# Editing a nanobody against FAD synthase

The surface this nanobody covers on FAD synthase from Candidatus Magasanikbacteria combines an exposed β-strand, a glutamate-bearing helix and the loop between them. The chain's N-terminus, a neighboring strand and the end of another helix line its edges. All structures and binding changes here come from a computational model assessing predicted interfaces, and none is measured.

Target sequence, possibly a single domain of the enzyme: MKKIMVFGTFDIFHYGHLQLLKQAKKLGDHLTVVIARDENVIKIKKIKPYHTEKERMEIMESLKMIDSAILGDKKDVYKVIKQEKPDVIALGYDQNVFVDKLENYLKKEKINSIIVRLKPYKEKRLKSRLIKISGNNIQN

Starting nanobody: QVQLQESGGGLVQPGGSLRLSCAASGTIGLYYTMGWYRQAPGKERELVASIYKNNKTRYAESVEGRFTISRDNVKNTLYLQMNSLKPEDTAMYYCRDRSYGSWGQGTQVTVSS

The two are predicted to dock like this:
Amino acid sequence: MKKIMVFGTFDIFHYGHLQLLKQAKKLGDHLTVVIARDENVIKIKKIKPYHTEKERMEIMESLKMIDSAILGDKKDVYKVIKQEKPDVIALGYDQNVFVDKLENYLKKEKINSIIVRLKPYKEKRLKSRLIKISGNNIQN
Amino acid sequence: QVQLQESGGGLVQPGGSLRLSCAASGTIGLYYTMGWYRQAPGKERELVASIYKNNKTRYAESVEGRFTISRDNVKNTLYLQMNSLKPEDTAMYYCRDRSYGSWGQGTQVTVSS
């Protein structure tokens, strides 16, 4: 069984999120989604998510293609990788800083997970001003 | 919020069996990932068994074939059937709602001659 892990906020779920998750699911048999904690999103992005971490996690858990949705750790966002031991960590093209820190973490902890970068869904209406105007927290 | 309470621990001889229970207030249904963890003295807490929304299960190598995780959604209870117990299974056992991150208080399992 090949285990795939993705990380994200997944606030105000939209078709772009779905396409990213479909790409991730194709990489293996078991897809785990790790939901960013509210306090960490606020600290990094300076914006409160529209949905709470619990709401975002429950929304993800309800999707058929997602085998498990879990809340990330508040202090060590990569701790879940050690706990779940995924074979593949799939990340969006806009998560460069997250990827850089992840590579250092994997080397330090001697974890053999493979990092795969996913392509964005480029439908312009999902990146339009209407989406930005209607929601402060829309992201991968 | 899910509140969790374990029971069923105790002292057992090597080769014996125990069944741990974890009573939950709230929903354990097919939408949530649940797990059993254990912590031996001086060691880090480790994942022993998981159950996912489609009732798929996963086990640590050290317990595979001996332990069985299950749940009863009518009783809102998670179980761990532990067979062929060994001294190295001695630990405090915790149930966890892995989706929300909630922990139970733990129940002690001691395997000793």

Numbering runs sequentially along each chain and follows no antibody scheme. Each trial edits the baseline, the best design so far, and is compared with it.

## Trial 1: Y31N

Binder Tyr31, in CDR1, only grazes the target's Glu61. Replacing it with asparagine is expected to enhance affinity, and the edit enters the baseline.

Asn31 has no persistent target contact, and binder Ser99 loses its hydrogen bond to the backbone of target Ala69. The contacts do not explain the gain, though a smaller side chain may fit more easily beside the helix.

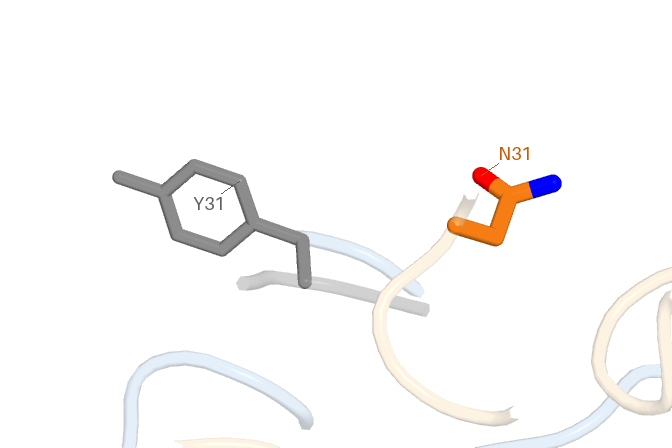
Y31N, with the old side chain gray and the new one orange; target residues are blue in the close-ups, but none is near enough to appear here. Dashes in these pictures mark polar contacts in a single prediction; the text follows the consensus of the predictions, so the two can differ.

## Trial 2: I28Y + Y52S + K53H

In CDR1, Ile28 brushes target Lys54. In CDR2, Tyr52 rests against target His30 and Ser68, while Lys53 lies against Glu61 and hydrogen-bonds to the target backbone at Glu61, Leu63 and Ile66. Together, the edits are predicted to be strongly deleterious, and they are dropped.

The model finds no reliable binding pose. Losing the aromatic ring or the lysine's reach could be responsible, but this trial cannot separate the three edits.

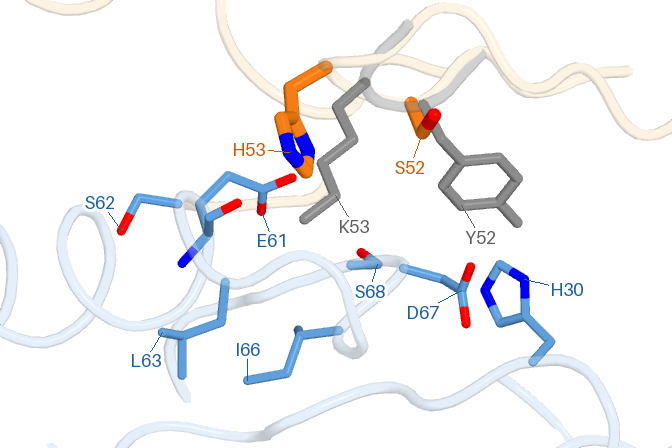
Y52S and K53H, shown with target His30, Glu61, Ser62, Leu63, Ile66, Asp67 and Ser68.

## Trial 3: K53Y

Binder Lys53, which bonds to the target backbone where the helix turns into the loop, becomes tyrosine. This is expected to reduce affinity sharply, so lysine stays.

No convincing pose emerges. A lysine's ammonium group can donate hydrogen bonds to several carbonyls at once and suits the partial negative charge at a helix's C-terminal end. A rigid, neutral tyrosine probably cannot take over that role.

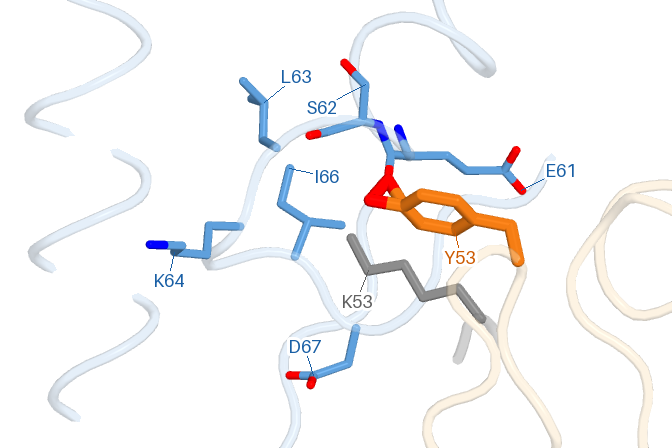
K53Y beside target Glu61, Ser62, Leu63, Lys64, Ile66 and Asp67.

## Trial 4: R58E + R98I + G101Q

Arg58 in CDR2 leans on target Met1. In CDR3, Arg98 forms a salt bridge with target Glu84, and Gly101 has no lasting contact. The combination is predicted to be beneficial, and all three edits are carried forward.

Glu58 keeps the Met1 contact and pairs with target Lys3. Ile98 gives up the salt bridge to pack on target Ile70, and Gln101 hydrogen-bonds to the backbone of target Leu71. Binder Ser99 recovers its Ala69 bond, and binder Glu44 forms a salt bridge with target Lys82. Better charge matching and a closer fit along the strand are plausible reasons, but no single edit can be credited.

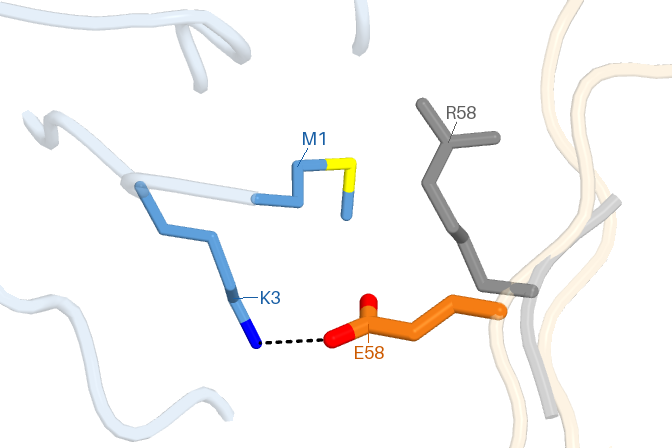
R58E with target Met1 and Lys3.

## Trial 5: S99N

Ser99, in CDR3, touches target Met57, hydrogen-bonds to the Ala69 backbone and pairs backbone to backbone with Leu71. Asparagine here is predicted to be neutral, and the baseline keeps serine.

Asn99 preserves those contacts and adds a hydrogen bond to target Glu61. Binder Lys53 gains a salt bridge to the same glutamate, while the bridge from binder Glu44 to target Lys82 disappears. The gains and losses may cancel.

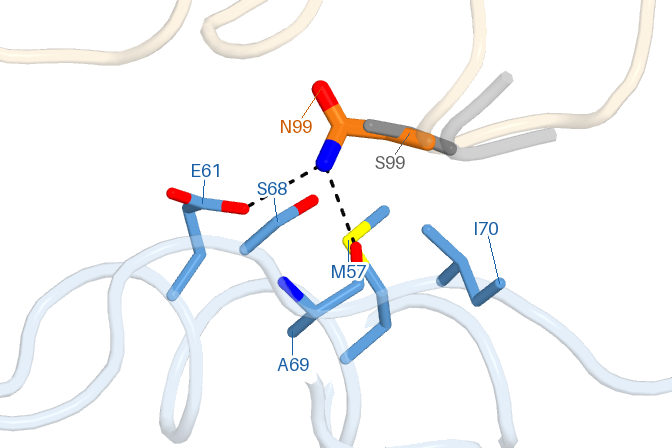
S99N among target Met57, Glu61, Ser68, Ala69 and Ile70.

## Trial 6: Y52M

Methionine replaces binder Tyr52, whose ring lies against target His30 and Ser68. The edit is predicted to be very harmful and is discarded.

The complex has no dependable pose. Methionine is hydrophobic but flexible, which suggests that this patch needs the broad, flat face of a ring.

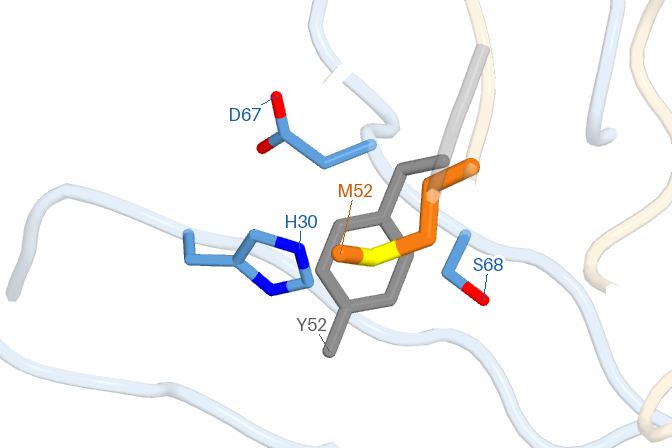
Y52M near target His30, Asp67 and Ser68.

## Trial 7: R96T

At the base of CDR3, Arg96 hydrogen-bonds to target Gln83. Exchanging it for threonine is predicted to be harmless, but offers no advantage, so arginine remains.

Thr96 makes no regular contact with the target, and binder Gln101 loses its bond to the Leu71 backbone. Neither bond appears essential in this baseline.

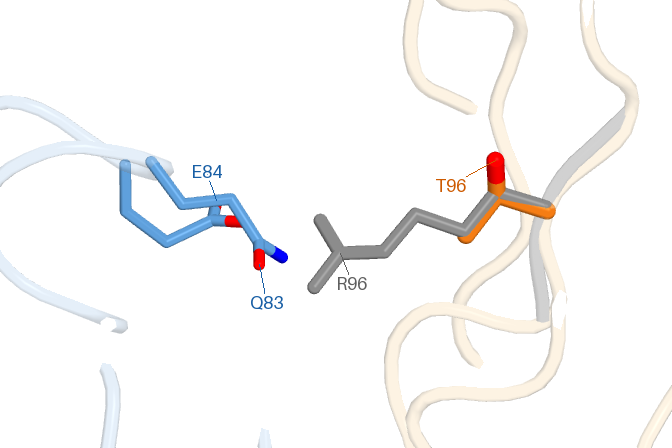
R96T with target Gln83 and Glu84.

## Trial 8: N54R

Binder Asn54, in CDR2, has no stable contact with the target. Arginine in its place is expected to enhance affinity and joins the baseline.

Arg54 just reaches target Lys64, and the bridge between binder Glu44 and target Lys82 is lost. A glancing contact between like charges does not account for the improvement.

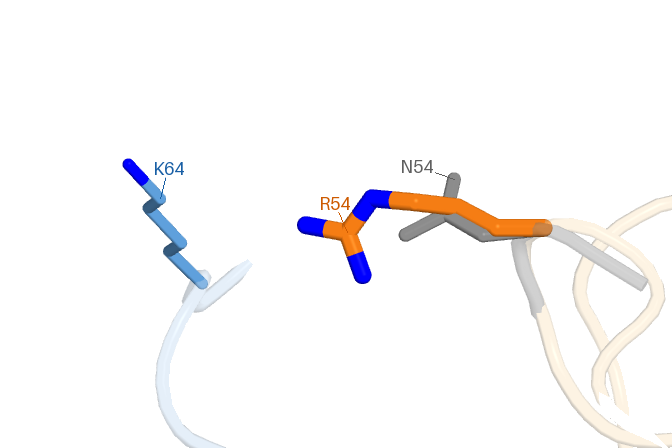
R54 replacing N54 (N54R), beside target Lys64.

## Trial 9: L30S

Leu30 in CDR1 makes no sustained target contact. The change to serine is predicted to be helpful, and it is kept.

Ser30 also stays clear of the target, but other contacts shift. Binder Asn31 settles against Glu61 and Ile98 against Ile70, while binder Ser99 leaves Met57 and Tyr100 stops packing on Lys54. The effect is probably indirect, perhaps through the shape of CDR1.

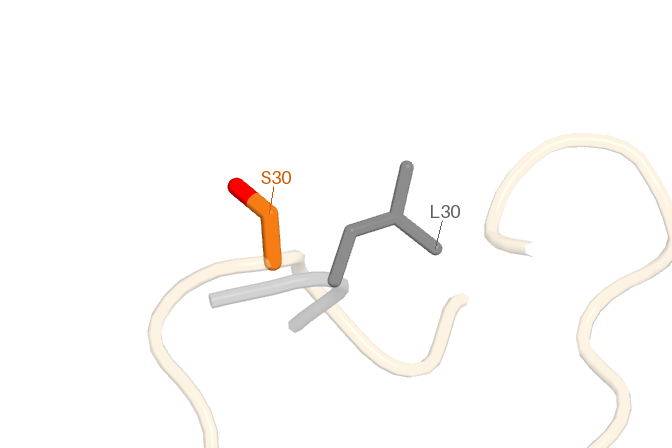
L30S, with no target residue close enough to be drawn.

## Trial 10: K56R

Lys56 in CDR2, which hydrogen-bonds to target His30, becomes arginine. The model expects this to reduce affinity, and lysine is retained.

Arg56 keeps the hydrogen bond and also packs against His30, so the contacts offer no clear explanation. The bulkier guanidinium group may fit less well beside a histidine that also supports binder Tyr52.

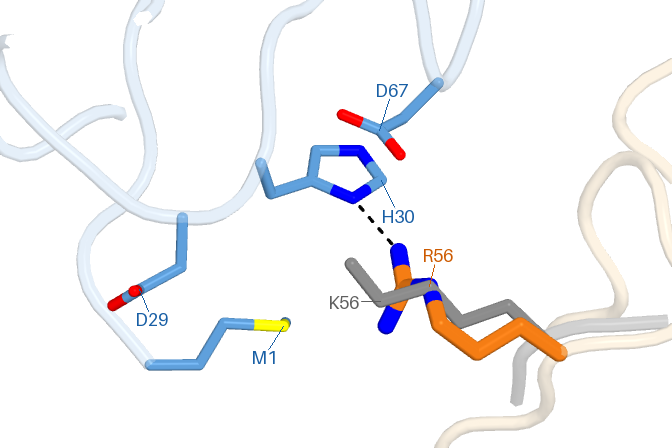
K56R with target Met1, Asp29, His30 and Asp67.

## Trial 11: R96N

Asparagine replaces binder Arg96, the hydrogen-bond partner of target Gln83. The edit is predicted to be highly deleterious and is set aside.

Asn96 still bonds to Gln83, so the cause likely lies elsewhere. Binder Tyr37 gains contacts with target Gln83 and Glu84, and Tyr100 returns to Lys54. Meanwhile binder Tyr32 leaves Glu61, and Gln101 loses the Leu71 backbone. The nanobody may be seated less favorably, although threonine, also short and uncharged, was tolerated on an earlier baseline.

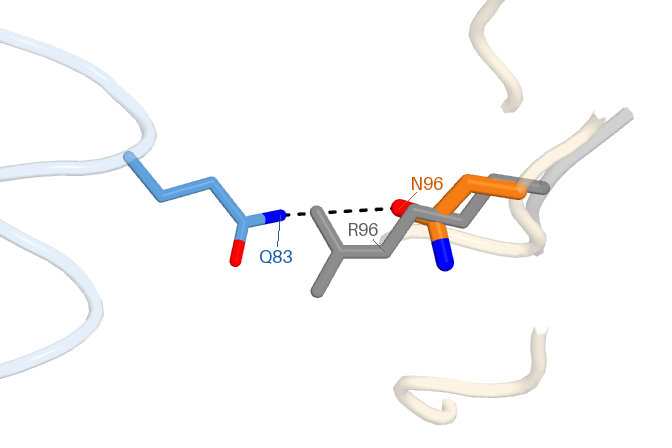
R96N next to target Gln83.

## Trial 12: M34L

Binder Met34, at the end of CDR1, has no consistent target contact. Leucine is predicted to be beneficial here and becomes part of the baseline.

Leu34 does not engage the target either, but binder Tyr100 now packs on target Glu61. This position usually faces a nanobody's core, so leucine may act by adjusting how the loops are supported.

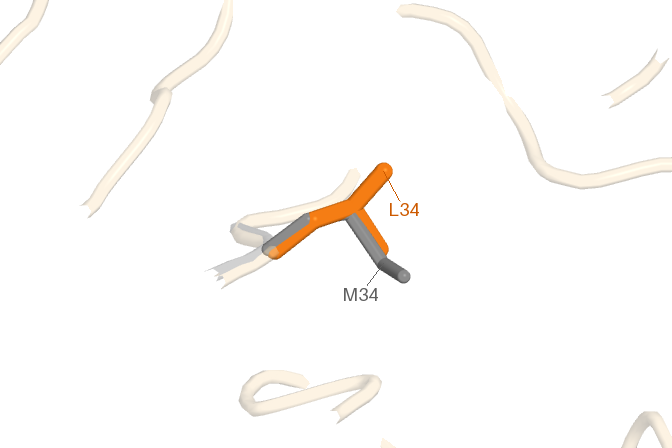
M34L, with no target residue near enough to be shown.

## Trial 13: R96S

Binder Arg96, now only skimming target Gln83, becomes serine. A large reduction in affinity is expected, and the baseline stands.

Ser96 has no steady partner on the target. As with asparagine, binder Tyr37 engages Gln83 and Glu84 while Tyr32 leaves Glu61. Binder Tyr100 also loses its packing and hydrogen bond with Glu61. Position 96 may therefore influence how the binder sits. Threonine's neutral result could reflect either its branched shape or the different baseline.

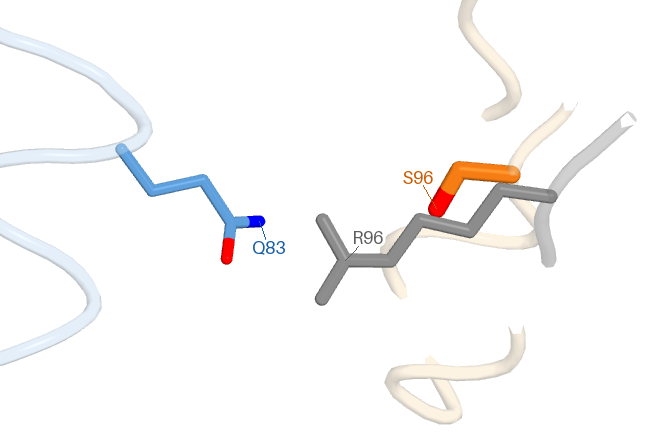
R96S next to target Gln83.

## Trial 14: Y52Q

Glutamine replaces binder Tyr52, which covers target His30 and Ser68. This is predicted to be severely harmful, so tyrosine stays.

The model cannot place the variant with confidence. Polar glutamine fares like nonpolar methionine, which supports the inference that the ring itself matters.

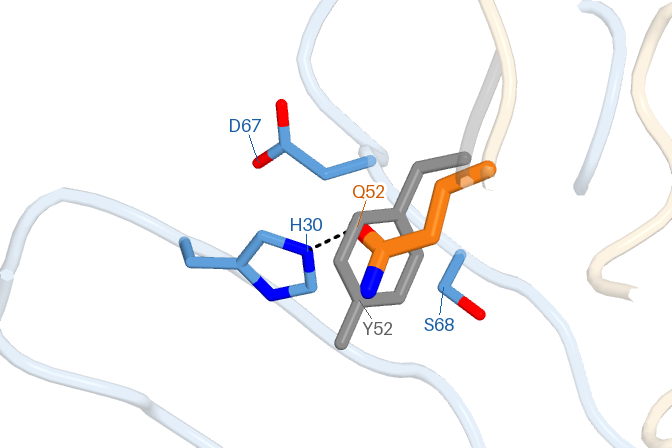
Y52Q near target His30, Asp67 and Ser68.

## Trial 15: S99T

Binder Ser99, bonded to the target backbone at Ala69 and Leu71, gains a methyl group as threonine. The edit is expected to reduce affinity greatly and is not kept.

Thr99 holds the Leu71 pairing and touches target Met57, but lacks the Ala69 bond. Binder Tyr32 and Tyr100 both lose contact with Glu61. The branch may turn the hydroxyl away from the strand and disturb nearby packing.

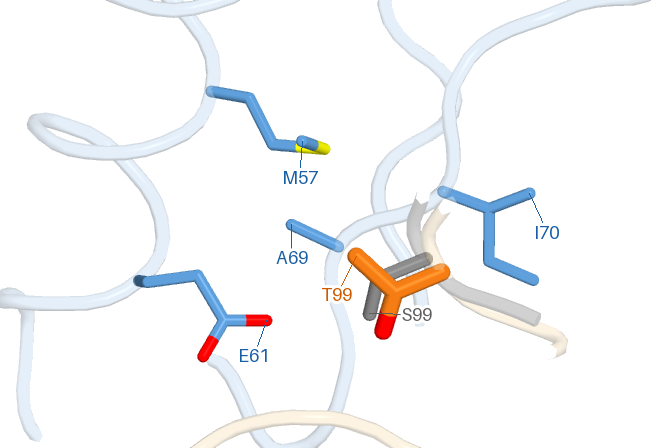
S99T among target Met57, Glu61, Ala69 and Ile70.

## Trial 16: S99N

Binder Ser99, with its bonds to Ala69 and Leu71, becomes asparagine in a baseline that has acquired N54R, L30S and M34L since trial 5. Here the edit is predicted to be strongly deleterious, and serine remains.

Asn99 keeps both bonds, touches target Met57 and hydrogen-bonds to Glu61. Binder Tyr100 loses its own bond to Glu61 and instead contacts target Lys54 and Glu58. Binder Asn31 no longer packs on Glu61, nor Ile98 on Ile70. Asparagine probably competes with an arrangement around Glu61 that formed after trial 5, which would explain why it was neutral then.

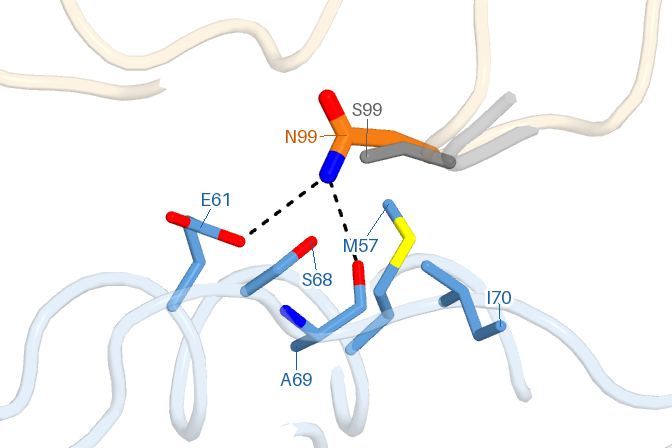
S99N with target Met57, Glu61, Ser68, Ala69 and Ile70.

## Trial 17: K53Y

Tyrosine replaces binder Lys53, which now rests on target Asp67 while bonding to the backbone of Glu61, Leu63 and Ile66. The edit is predicted to be very harmful and is dropped.

As in trial 3, no credible pose appears. The intervening edits do not seem to have lessened the dependence on this lysine.

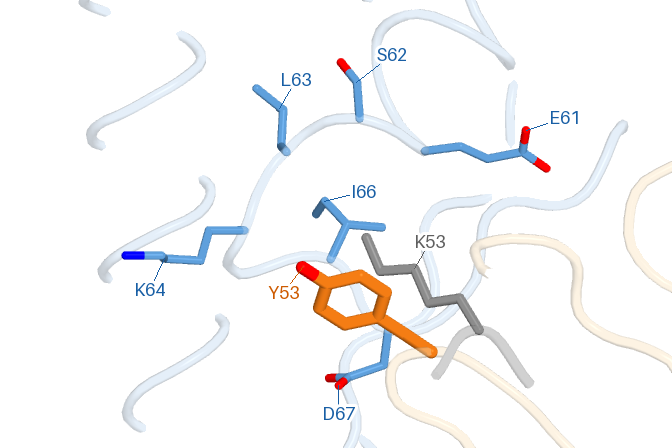
K53Y with target Glu61, Ser62, Leu63, Lys64, Ile66 and Asp67.

## The resulting design

The best design is the baseline from trial 12, carrying L30S + Y31N + M34L + N54R + R58E + R98I + G101Q. Its interface is modelled with confidence, and its predicted binding is far better than that of the starting nanobody.

Final sequence: QVQLQESGGGLVQPGGSLRLSCAASGTIGSNYTLGWYRQAPGKERELVASIYKRNKTEYAESVEGRFTISRDNVKNTLYLQMNSLKPEDTAMYYCRDISYQSWGQGTQVTVSS

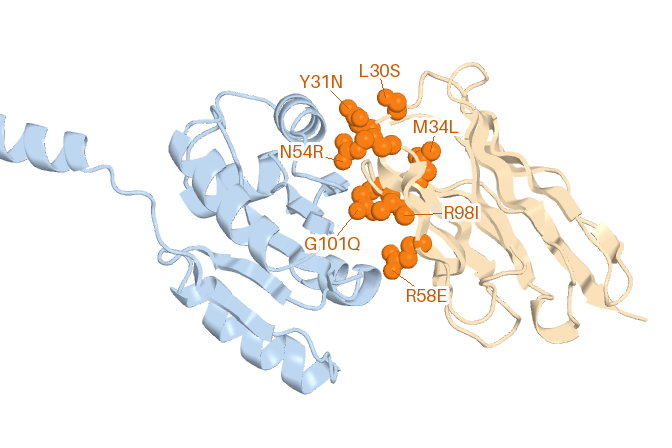
The whole final complex, with the target pale blue, the binder pale orange and side chains that differ from the start as orange spheres.

## What this target wants from a binder

The predictions favor two anchors in CDR2: a tyrosine ring at 52 against target His30 and Ser68, and a lysine at 53 reaching the backbone of Glu61, Leu63 and Ile66. Every variant that replaces either loses a reliable pose. Nearby, binder Thr33 hydrogen-bonds to Ser68, and lysine is preferred over arginine at 56, beside His30.

Along the target's exposed strand, the predictions favor a small, unbranched serine at binder position 99, bonding to Ala69 and Leu71. They also favor, as a set, hydrophobic Ile98 on target Ile70, polar Gln101 at the Leu71 backbone and acidic Glu58 opposite target Lys3.

On the helix, the best design gathers Asn31, Tyr32 and Tyr100 around target Glu61, with Tyr100 also covering Met57 and Leu71. Ser30, Leu34 and Arg54 are favored despite little or no direct contact.

The predictions argue against threonine or asparagine at 99 and serine or asparagine at 96, all of which disturb the contacts around Glu61 in the later designs. Extra contacts alone do not ensure better predicted binding, and an edit that is neutral on one baseline can be costly on another.